Engineer: How does a small helical binder hold a surface that mixes exposed greasy side chains, charged groups and a loop with open backbone? That is the problem at this site on a bacterial phosphoesterase.

The target sequence is: MRVIVISDTHGNYPALEKVFMRNTDADWLIHLGDGERELDRFVVSHPELSQKIIHVAGNCDYNSLSPEHFILPLPGGHRILATHGHLYGVNSSRERLKMLARANKCDIILFGHTHERFECTENGFKIMNPGSASCPRDGRPPSFGHIDISPAGIVLNIVSI

The starting minibinder, 87 residues long, is: MPRLSREEAREIIEEIAKDLLELKEEIKDLPPEEAERKKEELREKLAERYGVKILEDLKDRAVDIMPGQPPVLQWVFEQAIIILLER

Co-folded model of the target and the binder:
Amino acid sequence: MRVIVISDTHGNYPALEKVFMRNTDADWLIHLGDGERELDRFVVSHPELSQKIIHVAGNCDYNSLSPEHFILPLPGGHRILATHGHLYGVNSSRERLKMLARANKCDIILFGHTHERFECTENGFKIMNPGSASCPRDGRPPSFGHIDISPAGIVLNIVSI
Amino acid sequence: MPRLSREEAREIIEEIAKDLLELKEEIKDLPPEEAERKKEELREKLAERYGVKILEDLKDRAVDIMPGQPPVLQWVFEQAIIILLER
């Protein structure tokens, strides 16, 4: 199983399209927020991929109908908590995200908002921020996340666009 | 308790997905307080129309019927269920 994770596209439709169109064989395409307008445009242009697309609302997604977090069950008993993270204090720590994940029996935590890549394995969690696909704040190139799930385990990668 | 056929569930989910698209366009440029009020109106409508068991069935089937919108559909059904459980 493969999951592609993008976040904080902030109007950069070409970056969103490049990442998703290079990964159309993925099982899920997750957008973690702050890019709903270009995601909507992408879905209109590529309706055949709409079945694989998950969106959670970011702080810049005006009047969004998307939830602020989503729980995605995966094979092997794995569960993803996907959120933009702006409501959970992610600029300061991941503790509130870990509490929410534990309450929902999630072992994978995906968040955005900070525009900074983050990857960590701790206390039974695998945690990733894919960075911003448009305007990173960590001095690194724009990026997205790649998750592989197999009987051998979970592998997280952050990939430059 | 009613058992929905796949075709009945599809018709309901497709109608609700259409309502969500209309709501999205309606609230696009509204003040946030008014947009939230209209979102709540849809949740209350679903809660009044269907009840807990049907909403849970629809939530569980949304992924099979409209795979591209399961987070939005599952969440709106879940919120409508919460309204019923808090009464």

Analyst: Every structure and binding outcome here is computed, and none comes from measurement.

Engineer: The first round is A35I. The binder's Ala35, in helix 2, rests against the target's loop residue Asn63. Does this weaken or strengthen the association?

Analyst: It is predicted to weaken it greatly, and no reliable bound arrangement emerges. A bulky, branched isoleucine probably cannot fit where alanine's methyl sits.

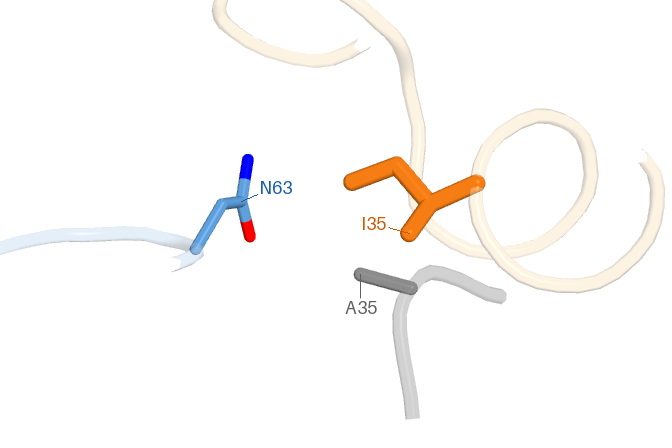
A35I is shown beside the target's Asn63, with the old side chain gray, the new one orange and target residues blue. Dashes in these pictures mark polar contacts in a single prediction; only those that persist from model to model count as bonds in the text.

Engineer: The binder's Leu23, in helix 1, touches the target's Leu65. Would L23Y strengthen the grip?

Analyst: No, the predicted grip is far weaker, and the binder's placement becomes uncertain. Tyrosine's larger ring and polar tip likely spoil a close fit between leucines.

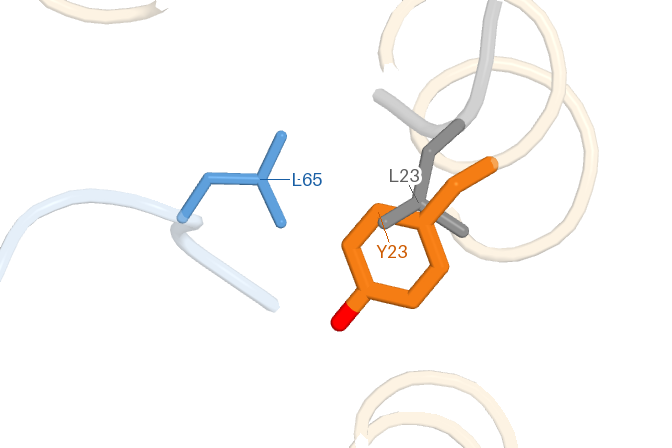
L23Y is overlaid on the earlier design's pose, next to the target's Leu65.

Engineer: Also in helix 1, the binder's Lys24 forms salt bridges with the target's Glu36 and Asp40 and leans on its Leu65. Does K24R leave affinity intact?

Analyst: No, predicted affinity drops. Arginine keeps Asp40 and Leu65 but loses Glu36. Elsewhere, the binder's Asp29 gains a salt bridge to the target's Arg37, while the binder's Gln74 leaves the target's Phe70. The charge is unchanged, so arginine's broader tip may be the trouble.

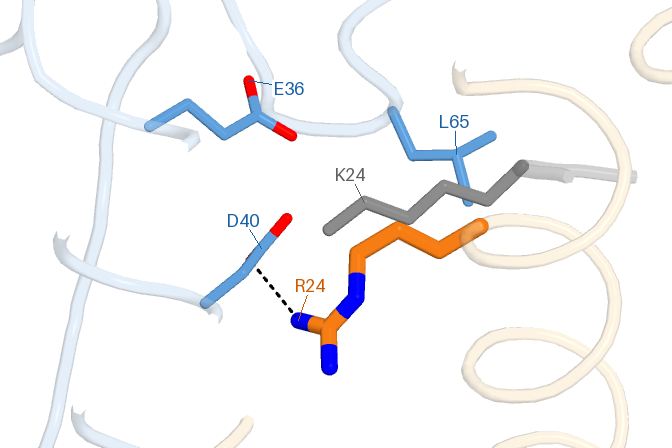
K24R is shown with the target's Glu36, Asp40 and Leu65.

Engineer: The binder's Ile27, late in helix 1, lies against the target's Asn63 and Leu65, with a backbone hydrogen bond to Asn63. Does I27H hold on more tightly?

Analyst: Seemingly not; its modelled grip loosens sharply, leaving no convincing complex. Polar histidine is probably a poor partner for that leucine.

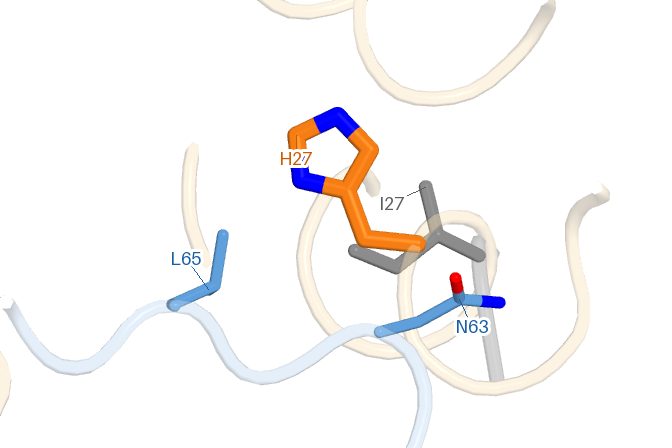
I27H is overlaid on the earlier design's pose, beside the target's Asn63 and Leu65.

Engineer: Would you expect I27F, facing the same pair, to help the binder engage?

Analyst: No, it should hinder engagement severely. Again the binder has no dependable placement. Phenylalanine is hydrophobic, so shape seems to matter too: a flat ring may not fit isoleucine's space.

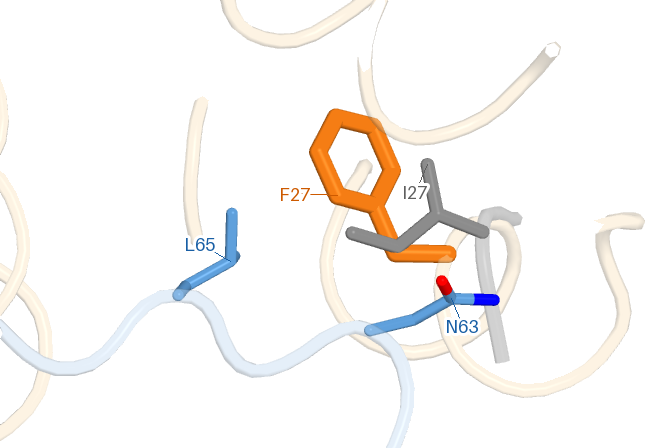
I27F is shown with the target's Asn63 and Leu65.

Engineer: The binder's Lys39, in helix 2, hydrogen-bonds to the backbone of the target's Ser64 and touches its Leu65. Does K39L outperform the best design so far?

Analyst: It underperforms by a wide margin in the predictions, with no trustworthy docking. Leucine offers hydrocarbon, but its side chain cannot donate a hydrogen bond, which likely costs an anchor on the loop.

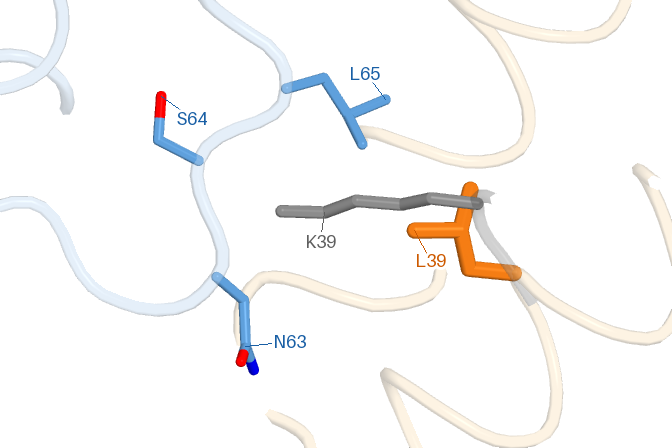
K39L is shown with the target's Asn63, Ser64 and Leu65.

Engineer: Asp29, in the binder's loop after helix 1, has no lasting target contact. Does D29F weaken or strengthen the association?

Analyst: It does neither, as modelled. The ring only grazes the target's Tyr62, and the binder's Gln74 loses the target's Phe70. So glancing a touch probably buries little surface.

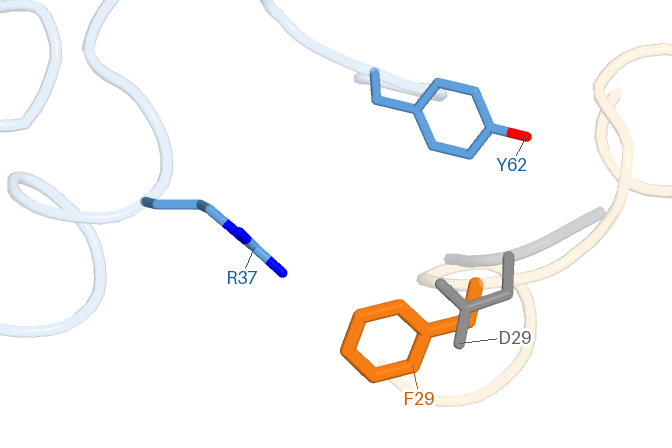
D29F is shown with the target's Arg37 and Tyr62.

Engineer: The binder's Lys28, ending helix 1, just brushes the target's Tyr62 and Asn63. Would K28Y strengthen the grip?

Analyst: No, predicted binding stays roughly where it was. Tyrosine lies against the target's Arg37 and hydrogen-bonds to it, but the binder's Pro67 parts from the target's Gln51. Gain and loss may cancel.

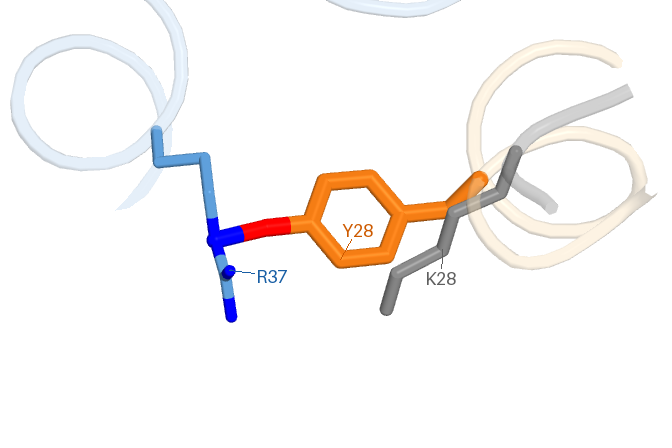
K28Y is shown with the target's Arg37.

Engineer: Back to the binder's Ile27, against the target's Asn63 and Leu65. Does I27T leave affinity intact?

Analyst: No, computed affinity drops steeply, and the bound geometry is unresolved. Threonine keeps the branching but is smaller and polar. Together with histidine and phenylalanine, it suggests that this position needs both aliphatic character and a particular size.

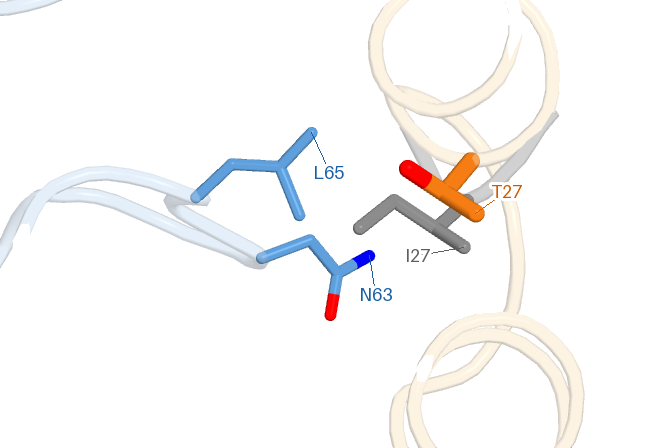
I27T is shown with the target's Asn63 and Leu65.

Engineer: The binder's Pro67, in helix 4, sits against Gln51 on a target helix. Does P67E hold on more tightly?

Analyst: Seemingly not; its predicted grip loosens, and no clear binding mode remains. A flexible, charged glutamate may sacrifice both proline's compact contact and its restraint on the backbone.

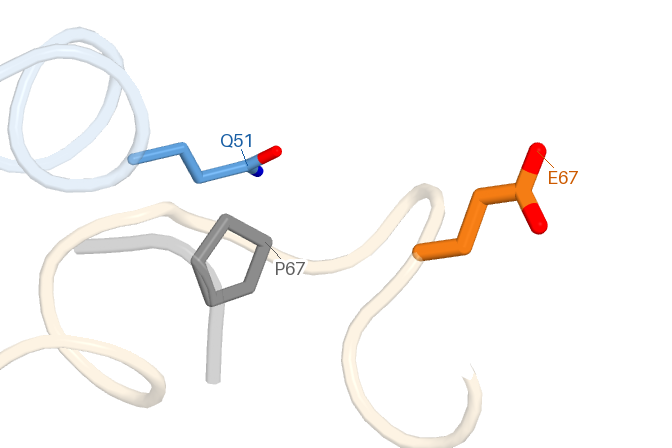
P67E is overlaid on the earlier design's pose, near the target's Gln51.

Engineer: Would you expect D29H to help, at the binder loop position that has no steady partner?

Analyst: No, modelled engagement seems unaffected. Histidine finds no lasting partner either, which probably explains it. The starting sequence is still the best design so far.

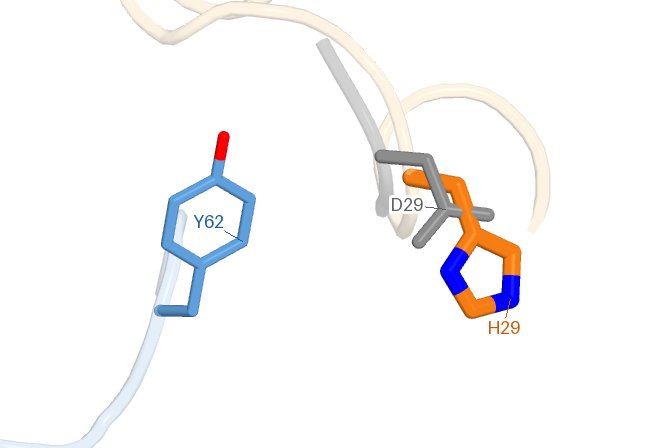
D29H is shown with the target's Tyr62.

Engineer: The binder's Trp75, in helix 4, rests on the target's loop residue Pro67. Is it correct to say that W75Y outperforms the best design so far?

Analyst: Correct; it is predicted to bind far better, so W75Y is carried forward. Tyrosine touches the target's Ser66 as well as its Pro67. The binder's Asp29 gains a salt bridge to the target's Arg37, while the binder's Gln74 leaves the target's Phe70. Both shifts also accompany K24R, so the likelier explanation is that the smaller ring settles better against the loop.

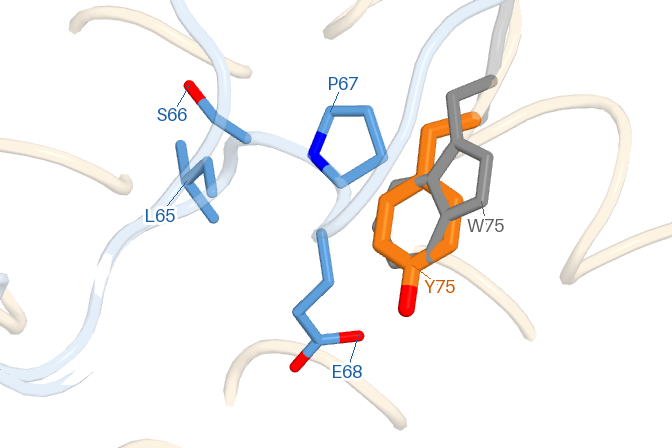
W75Y is shown with the target's Leu65, Ser66, Pro67 and Glu68.

Engineer: With the binder's Asp29 now paired to the target's Arg37, does D29V weaken or strengthen the association?

Analyst: It weakens the predicted association. Valine loses the salt bridge and makes no stable contact instead. The earlier replacements here had no bridge to lose, which may be why they were tolerated.

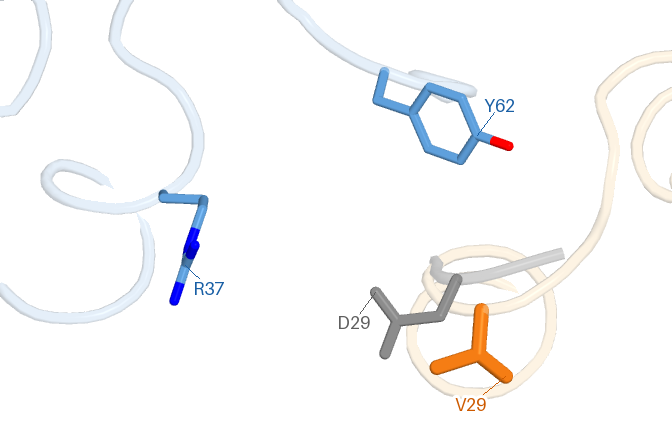
D29V is shown with the target's Arg37 and Tyr62.

Engineer: The binder's Lys24 still meets the target's Glu36, Asp40 and Leu65. Would K24R strengthen the grip with W75Y in place?

Analyst: No, it weakens the modelled grip. Arginine keeps both salt bridges this time, and lies against Asp40 instead of Leu65. Lysine seems the better fit in both backgrounds, though the contacts offer no shared explanation.

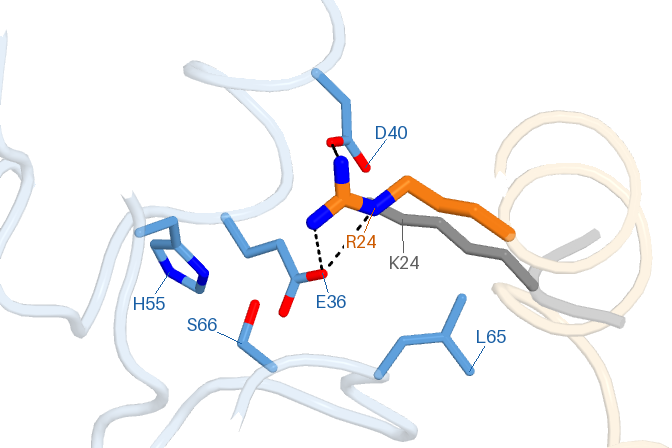
K24R is shown with the target's Glu36, Asp40, His55, Leu65 and Ser66.

Engineer: The binder's Val63, in helix 3, makes no consistent contact with the target. Does V63L leave affinity intact?

Analyst: Predicted affinity actually increases, and V63L is kept alongside W75Y. Leucine reaches Trp28, Leu72 and Pro73 on the target's strands. Its extra length probably lets it cover a hydrophobic patch that valine falls short of.

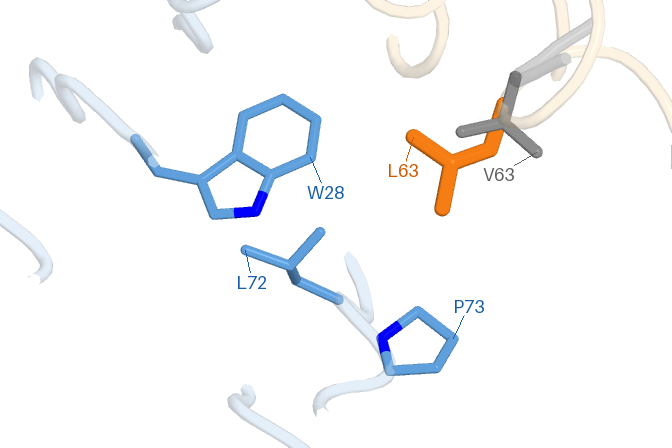
V63L is shown with the target's Trp28, Leu72 and Pro73.

Engineer: In this design the binder's Pro70, in helix 4, touches Phe70 on a target strand. Does P70A hold on more tightly?

Analyst: Seemingly yes, by a large predicted margin, so it is kept too. Alanine touches the same ring, and the binder's Lys24 slips off the target's Leu65. These contacts don't explain the gain. Alanine may let the helix sit more comfortably, since it is smaller and restores a backbone NH.

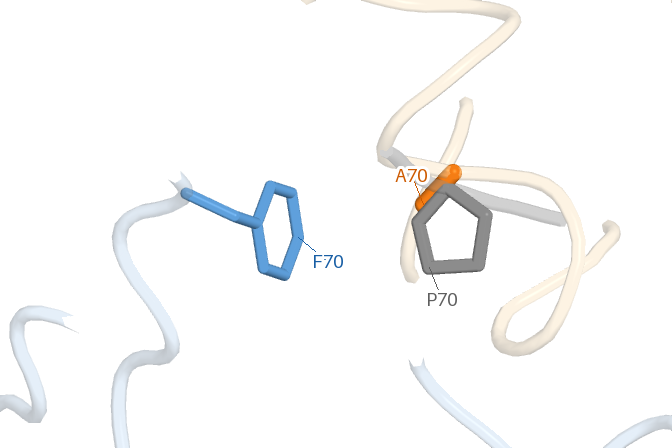
P70A is shown with the target's Phe70.

Engineer: Which design ranks highest overall?

Analyst: V63L+P70A+W75Y, which is predicted to bind far better than the start, with a confidently modelled interface. Its sequence is: MPRLSREEAREIIEEIAKDLLELKEEIKDLPPEEAERKKEELREKLAERYGVKILEDLKDRALDIMPGQAPVLQYVFEQAIIILLER

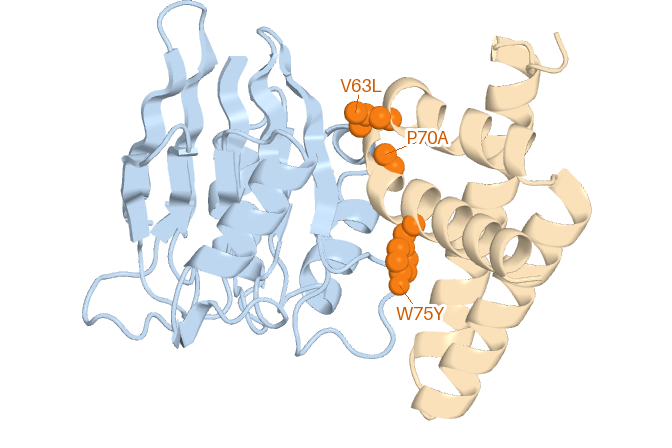
The whole final complex shows the target in pale blue and the binder in pale orange, with side chains that differ from the start as orange spheres.

Engineer: So what does this target want from a binder?

Analyst: The predictions favor a close fit around the target's loop from Tyr62 to Pro67. The binder's Leu20, Leu23, Ile27 and Val72 surround the target's Leu65 with aliphatic side chains. The binder's small Ala35 sits against the target's Asn63, while hydrogen bonds from the binder's Lys39 and the backbone of its Ile27 and Leu30 hold the loop.

Nearby, they favor lysine at binder position 24 for the target's Glu36 and Asp40, and aspartate at 29 once it can reach the target's Arg37. Further along the binder, they favor leucine at 63 for the hydrophobic strand patch, proline at 67 against the target's Gln51, alanine at 70 against its Phe70, and tyrosine at 75 against its Pro67.

In the binder, they argue against extra bulk at 23 or 35, rings or polar groups at 27, losing the hydrogen bond donor at 39, arginine at 24 and glutamate at 67. Aromatic side chains at 28 or 29 bring no predicted benefit.